# A minibinder against futalosine hydrolase

The target was futalosine hydrolase from a Saprospiraceae bacterium: MKILICSATKKESEPFYNELIDNILPDGSGILFNNKHLISFLTTGVGGTATSYSLATFPEIKKYDFLIQIGIAGSYQKNIPTGSIVEVVSEQFGDLGAENKDDTFLDVFELELIEKNQFPFANAKLINPHPLTHLPKVNGVTVHKVLGTKNSINKMVCKYNPDVESMEGAGFFYSALMLGIPFCQIRGISNKVEPRNRESWNIPLALKNLSTETIKILQNLP

The starting design was a 66-residue minibinder: MSLEEKVKKVIKKLRPVLKAIFKKTNIQLPKFAELKDGSIVPYVYDYKEKKYYAINEKGEKKEIEV

In silico complex, binder last:
């Protein structure tokens, strides 16, 4: 298979790149893996906008058989601690909408600005129709502002009941669904979603475990 | 011997250069060339200058003939 691995930053893909680079083809077409997969990399930039633009404009994107998004994420769940690796099987917009005077939030589907069942949306969510890894399956939310207060975090939980949060996931799901290319999103948990406590974040652990598990996933692809 | 075979023989020596290309450029998968002196180098093409560059371990460009 011709496989594209995308990440928001080079830091998120670097451990993976370093593990595989010895099998690079000299014409720049990719890295040969298990004599059957050809792997390329795309650094999209942070956020759903950069992710969607980078995927849509990537040269010859329609020739790819499979898309893998890798990166870090925050966890809302006690049973998904820092260092965990998960497959995200759904995404939704966490902060695309309007705020009312009473501090309530109406998302773009509630505002009827996007129809909740019009492709690629199913009931206001982006769904991976074919999850494929052995990893725990989780539901993601995508944000453009990491929440830093207990009140705003509780409102997110009450409205969407997410398991994990990222800044790119919905952009990736949207793009892969619109392109018609099979895909998965794999996240290493770098932090608990809580009022800002960056000292408790463990990005190095998340990235180390992410590269290890992503390689195992590649080894098991048909 | 093919270029692919030649690259495989020197790839471990080239890792620092490949890491520099990954970190410091927009190119994650460079092309490779054999220079006239027999050395194997990863390189990039600059479309503005219409020139080929080898990139060293520090990410510095040096013009080459391909």
């Amino acid at each position: 298979m011709k496989i594209l691995i995308c990440s928001a930053t080079k830091k998120e893909s670097e451990p993976f790149y370093n593990e595989l680079i010895d099998n690079i083809l000299p014409d720049g077409s990719g890295i040969l893996f298990n004599n059957k997969h050809l792997i390329s990399f795309l650094t999209t930039g942070v956020g759903g906008t950069a992710t969607s633009y980078s995927l849509a404009t990537f040269p010859e994107i329609k020739k790819y058989d499979f898309l893998i998004q890798i990166g870090i994420a925050g966890s809302y769940q006690k049973n998904i601690p820092t260092g965990s690796i998960v497959e995200v099987v759904s995404e939704q917009f966490g902060d695309l909408g309007a705020e009312n005077k009473d501090d309530t939030f109406l998302d773009v589907f509630e505002l009827e600005l996007i129809e909740k069942n019009q492709f690629p949306f199913a009931n206001a969510k982006l769904i991976n129709p074919h999850p494929l890894t052995h990893l725990p399956k989780v539901n993601g939310v995508t944000v453009h502002k990491v929440l830093g207060t207990k009140n705003s975090i509780n409102k997110m939980v009450c409205k969407y009941n997410p398991d994990v949060e990222s800044m790119e996931g919905a952009g990736f799901f949207y793009s892969a669904l619109m392109l018609g290319i099979p895909f998965c999103q794999i996240r290493g948990i770098s932090n608990k979603v809580e009022p800002r406590n960056r000292e408790s974040w463990n990005i190095p652990l998340a990235l180390k475990n992410l590269s290890t598990e992503t390689i195992k996933i590649l080894q098991n692809l048909p | 011997m093919s270029l692919e075979e030649k690259v495989k023989k020197v790839i471990k020596k080239l890792r620092p250069v490949l890491k520099a290309i990954f970190k410091k450029t927009n190119i994650q998968l460079p092309k490779f060339a054999e220079l006239k002196d027999g050395s194997i180098v990863p390189y990039v093409y600059d479309y503005k200058e219409k020139k080929y560059y080898a990139i060293n371990e520090k990410g510095e460009k040096k013009e080459i003939e391909v």

## The site

The binder's first helix lay along a target helix and the loop beyond it. Binder F22 rested against target K10, S13, E14 and Y17, and binder L18 against target I21, while binder R15 and K23 formed salt bridges with target D22 and E14. A binder loop carried L29 toward target I31 and S40, and binder L3, E4 and F32 gathered around target P26.

All structures and outcomes here were computed, and none was confirmed by experiment. Each variant was built on and compared with the reference, the best design up to that point, and its swaps were dropped unless it became the new reference. Swaps always refer to binder residues.

## I11Y and K23R

With I11Y and K23R in place, the binder was predicted to bind more loosely. Binder I11 had leaned on target D22; the tyrosine also reached target I21 and added hydrogen bonds, while R23 kept the salt bridge to target E14. These contacts did not explain the loss, and neither swap was isolated.

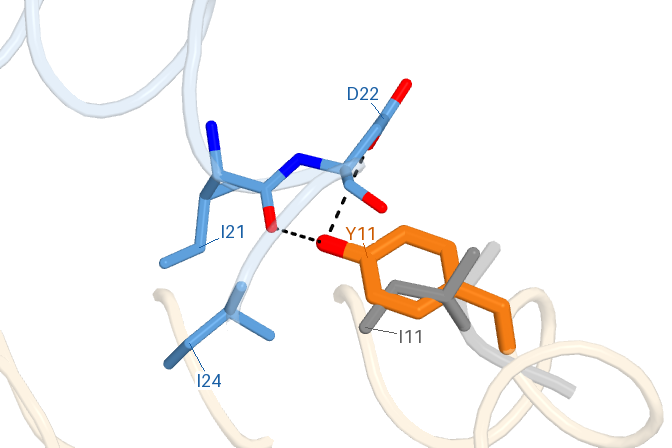
I11Y near target I21, D22 and I24, with the old side chain gray, the new one orange and target residues blue. Each close-up shows one of several predicted models, with close polar atoms joined by dashes; a bond that most other predictions lack is treated as absent in the text.

## L18E

The predicted effect of L18E on binding was strongly negative. The leucine had packed against target I21, and the variant could not be placed with confidence. A carboxylate was probably a poor substitute beside that hydrocarbon side chain.

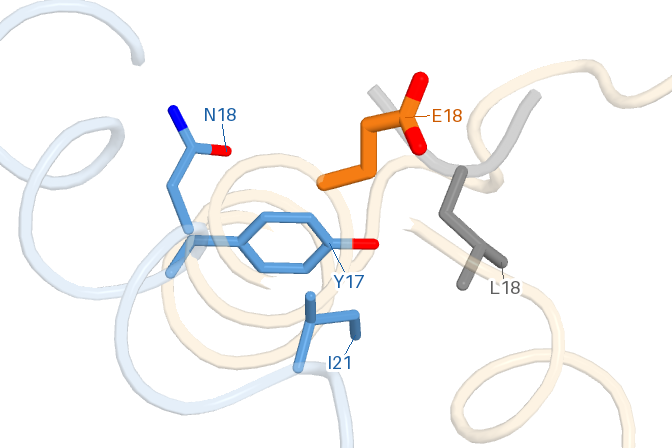
L18E laid onto the earlier pose, beside target Y17, N18 and I21.

## L3R and K24Y

The L3R and K24Y variant showed a predicted loss of affinity. The arginine gave up the leucine's contact with target P26, and the tyrosine, like the lysine, only grazed target K10. Binder K23 also lost its salt bridge to target E14, so either end of the helix could have been responsible.

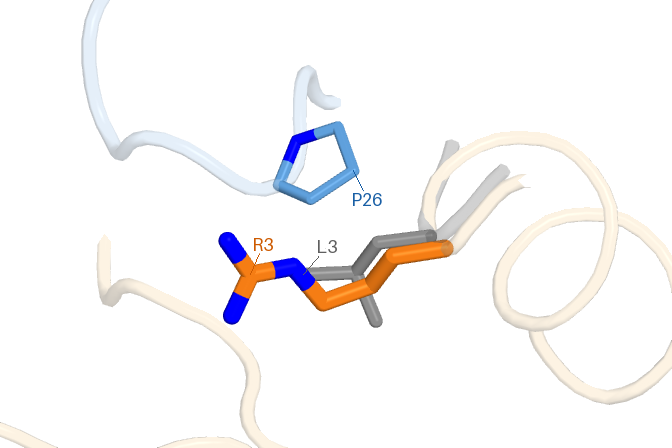
L3R near target P26.

## I11D and N26S

The modelled grip of the I11D and N26S variant was much looser than before. The aspartate put a negative charge close to target D22, where isoleucine had packed, while binder position 26 still only brushed target K10. Repulsion was a plausible cause, though the serine may have contributed.

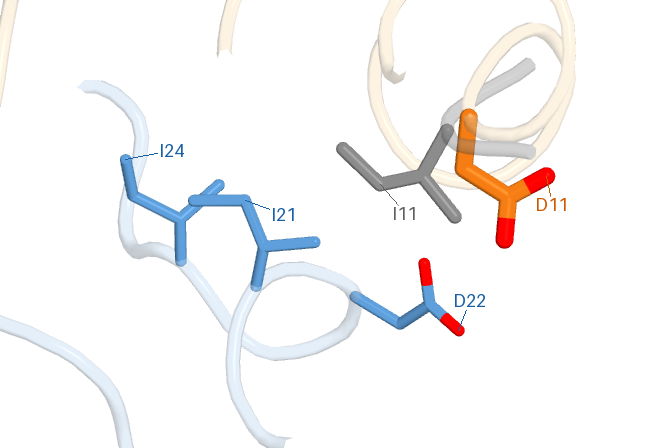
I11D near target I21, D22 and I24.

## I27G

Once I27G was introduced, the binder was predicted to bind more tightly, and this variant became the reference. The isoleucine had made no lasting contact, and the glycine only skimmed target F41 and T43. The larger changes lay nearby: binder N26 gained a backbone-to-backbone hydrogen bond with target T43, and binder L18 a backbone hydrogen bond to target Y17. Binder F22 and Q28 lost theirs to target K10 and Y17. Glycine permits backbone angles that isoleucine resists, and may have let the loop settle against the target strand.

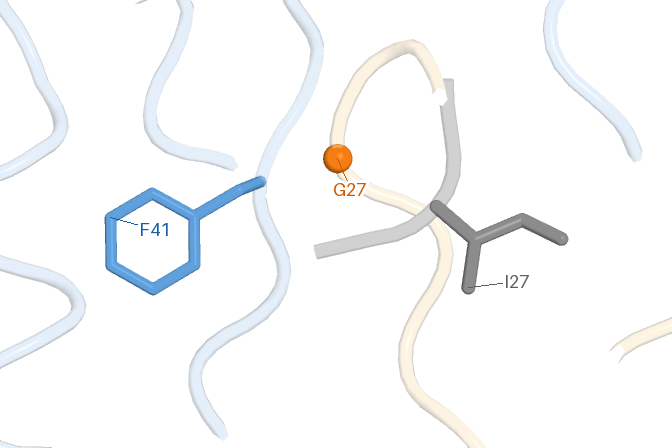
I27G near target F41, with the old binder laid onto the new pose.

## E4F and I11G

The computed effect of E4F and I11G on binding was strongly negative. The phenylalanine extended the glutamate's contact with target P26 to L25, but the glycine lost hold of target D22. Stripping a side chain and putting flexible glycine in a helix could both have been costly, although the swaps were not separated.

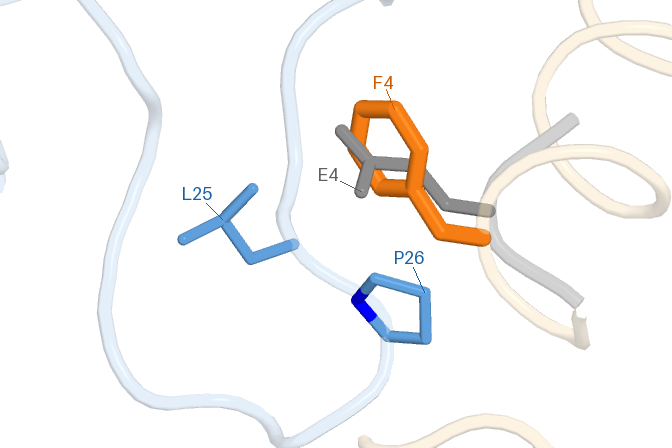
E4F beside target L25 and P26.

## E4A and N26M

The E4A and N26M variant gave a predicted drop in affinity. The alanine still touched target P26, and the methionine kept the backbone hydrogen bond to target T43. The contacts offered no explanation.

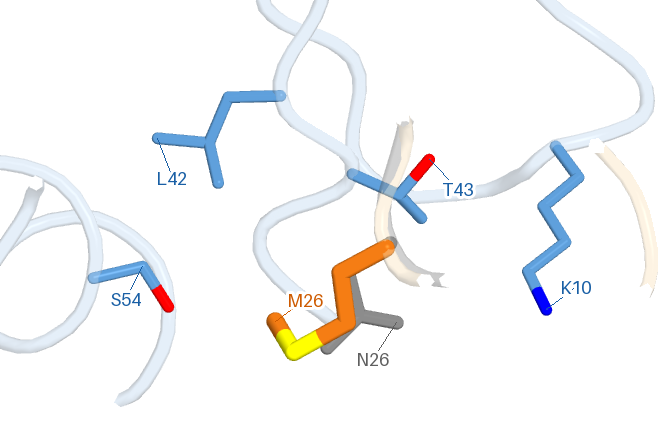
N26M near target K10, L42, T43 and S54.

## L29M and F32M

The predicted grip of the L29M and F32M variant was tighter than before, and it became the reference, with I27G retained. Binder L29 had touched target I24, G30, I31 and S40; the methionine left I24 but additionally reached Y17, G28 and F41. Binder M32 preserved the phenylalanine's packing on target I24 and P26 and its backbone bond to P26. Elsewhere, binder V7, L18 and F22 gained contacts with target P26, I24 and F41, respectively. An unbranched, flexible chain at position 29 may have filled this largely nonpolar patch better, but the credit belonged to the pair.

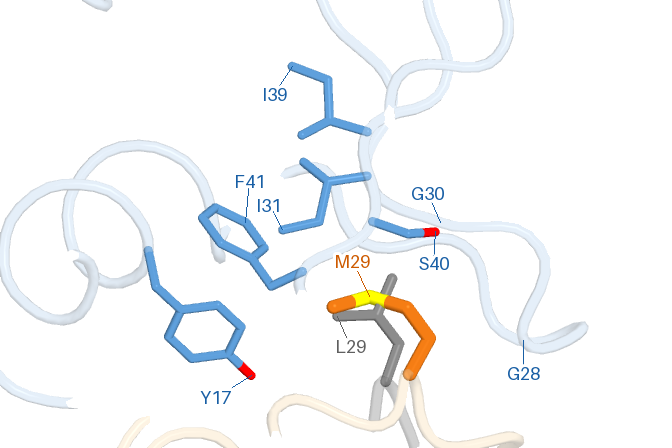
L29M among target Y17, G28, G30, I31, S40 and F41.

## E4N

With E4N in place, the binder was expected to bind about as before, and the reference stood. The asparagine rested on target P26 as the glutamate had, and binder Y47 picked up target P59. The charge at position 4 appeared dispensable.

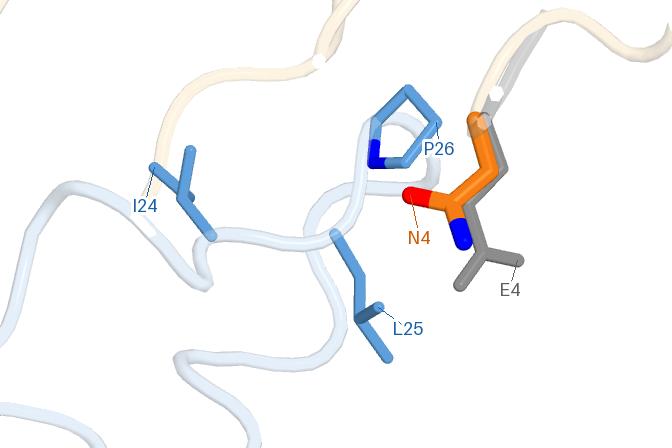
E4N near target I24, L25 and P26.

## L18Y

The modelled effect of L18Y on binding was strongly negative. The leucine had nestled against target I21 and I24, whereas the tyrosine variant had no reliable placement. Taken with L18E, this suggested a spot suited to a moderately sized aliphatic group, intolerant of charge or a bulky polar ring.

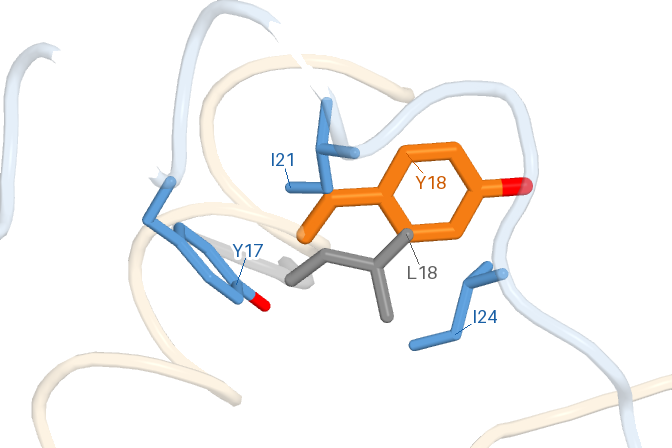
L18Y laid onto the earlier pose, beside target Y17, I21 and I24.

## I11W

Variant I11W showed a large predicted loss of affinity. The tryptophan spread from target D22 to I21 and I24 and hydrogen-bonded to D22, while binder M32 lost contact with I24. As with tyrosine, a wider footprint did not signal a better fit. The ring may have crowded its neighbors in a space that isoleucine already filled well.

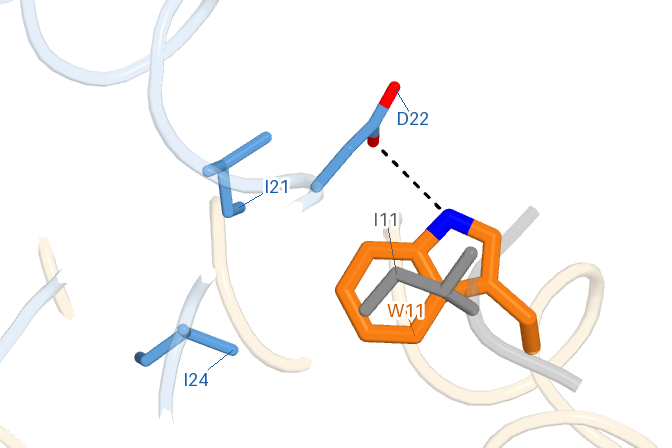
I11W against target I21, D22 and I24.

## L3M and M29S

The computed grip of the L3M and M29S variant was looser than before. Binder position 3 stayed on target P26, but the serine touched only target G28, abandoning the methionine's contacts with Y17, G30, I31, S40 and F41. That vacated patch was the likelier cause, though L3M could not be excluded.

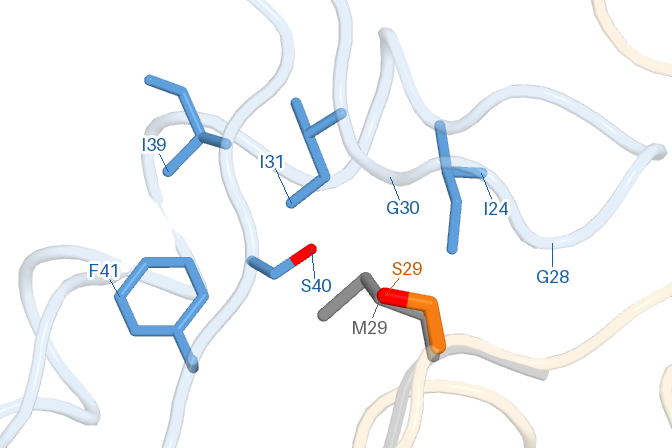
M29S near target G28, G30, I31, S40 and F41.

## M29K

Once M29K was introduced, the binder was predicted to bind far more loosely. No dependable pose emerged to replace the methionine's packing against target Y17, I31 and F41. Lysine is similarly long and flexible, so the likely problem was a charge entering a largely nonpolar patch.

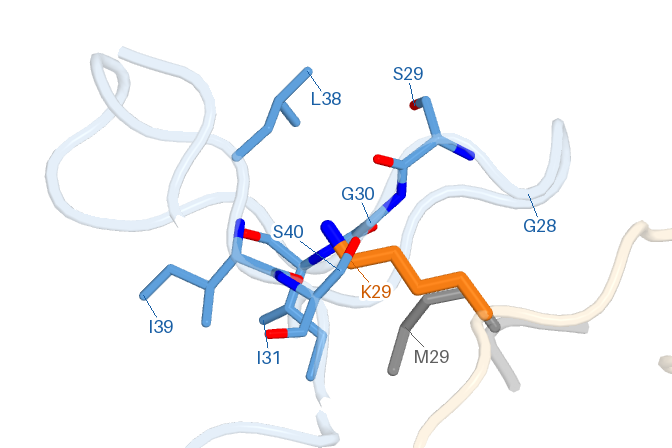
M29K laid onto the earlier pose, near target G28, G30, I31 and S40.

## N26I

The predicted effect of N26I on binding was negative. The isoleucine kept the backbone bond to target T43 but traded packing on T43 for L42 and F58, and binder K23 lost its packing on target E14. Asparagine adopts unusual loop conformations more readily than a β-branched residue, which may have mattered; the variants with serine or methionine here had also fallen short.

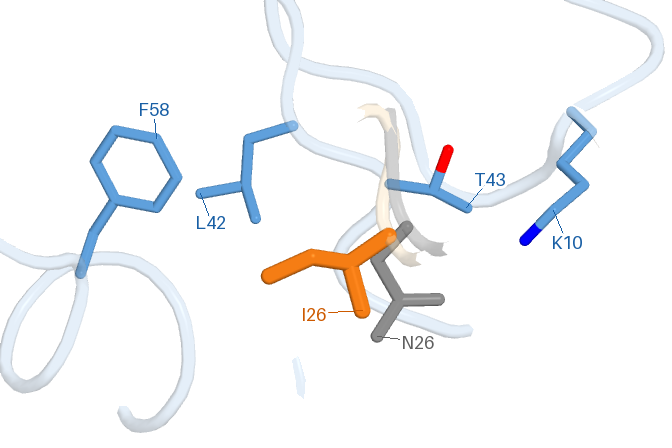
N26I near target K10, L42, T43 and F58.

## E4D and F22L

The E4D and F22L variant showed a large computed loss of affinity and could not be positioned with any certainty. Binder E4 had touched only target P26, whereas binder F22 had spanned target K10, S13, E14, Y17 and F41. That made F22L the stronger suspect, though the pair alone could not prove it.

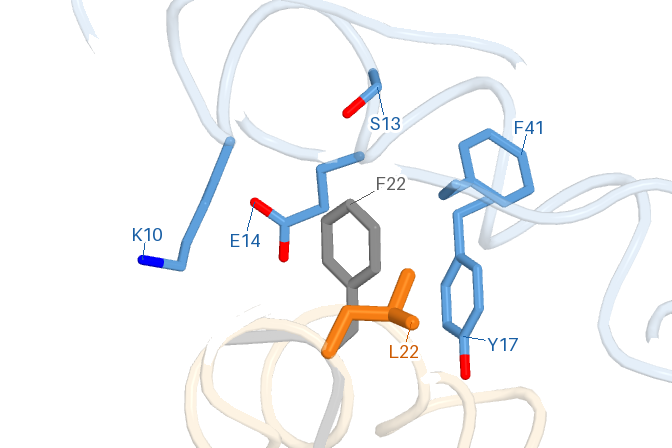
F22L, from the double swap, laid onto the earlier pose near target K10, S13, E14, Y17 and F41.

## F22L

The predicted grip of the F22L variant was much looser than before. Again no trustworthy pose was found, so this swap sufficed without E4D. Leucine is nonpolar too, but probably lacked the reach and flat face needed to lie between the target helix and F41.

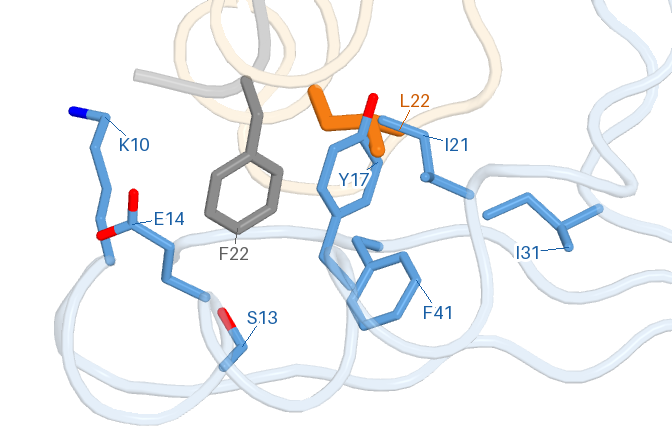
F22L alone, laid onto the earlier pose near target K10, S13, E14, Y17 and F41.

## L3A

With L3A in place, the binder was predicted to bind more loosely. The alanine fell short of target P26, and binder E4 lost that contact too, while target I24 exchanged binder M32 for I11 and M29. Leucine probably helped seat this end of the helix on the proline ring.

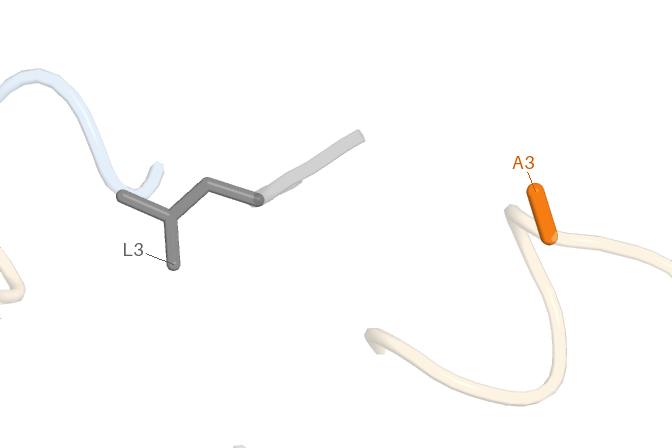
L3A, with the old binder laid onto the new pose and no target residue close enough to draw.

## What the target asks of a binder

The best design carried I27G, L29M and F32M, and was predicted to bind far better than the start, with a confidently modelled interface: MSLEEKVKKVIKKLRPVLKAIFKKTNGQMPKMAELKDGSIVPYVYDYKEKKYYAINEKGEKKEIEV

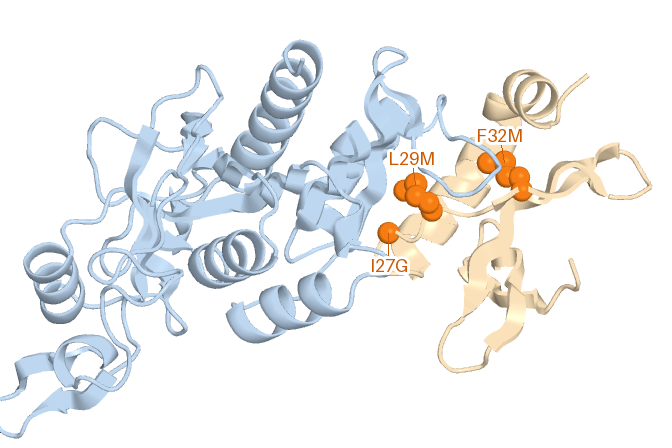
The final complex, with the target pale blue, the binder pale orange and the changed side chains as orange spheres.

The predictions favored a mainly nonpolar interface built on closely fitting side chains. On the binder, that meant phenylalanine at 22 against the target helix and F41, leucine at 18 on target I21 and I24, isoleucine at 11 beside target D22, and methionine at 29 against target Y17, I31 and F41. Leucine at 3 and methionine at 32 met target P26, though M32 was never assessed alone. In the binder loop, the predictions favored asparagine at 26 and glycine at 27, with the backbone bonded to target T43. Binder R15 and K23 retained their salt bridges to target D22 and E14, but their individual value was not established.

Binder position 4 tolerated asparagine. The predictions disfavored charge at 18 or 29, large rings at 11 or 18, and a shorter side chain at 3 or 22; paired swaps also cautioned against an acid or glycine at 11 and serine at 29. Extra contacts alone were no guide to predicted affinity.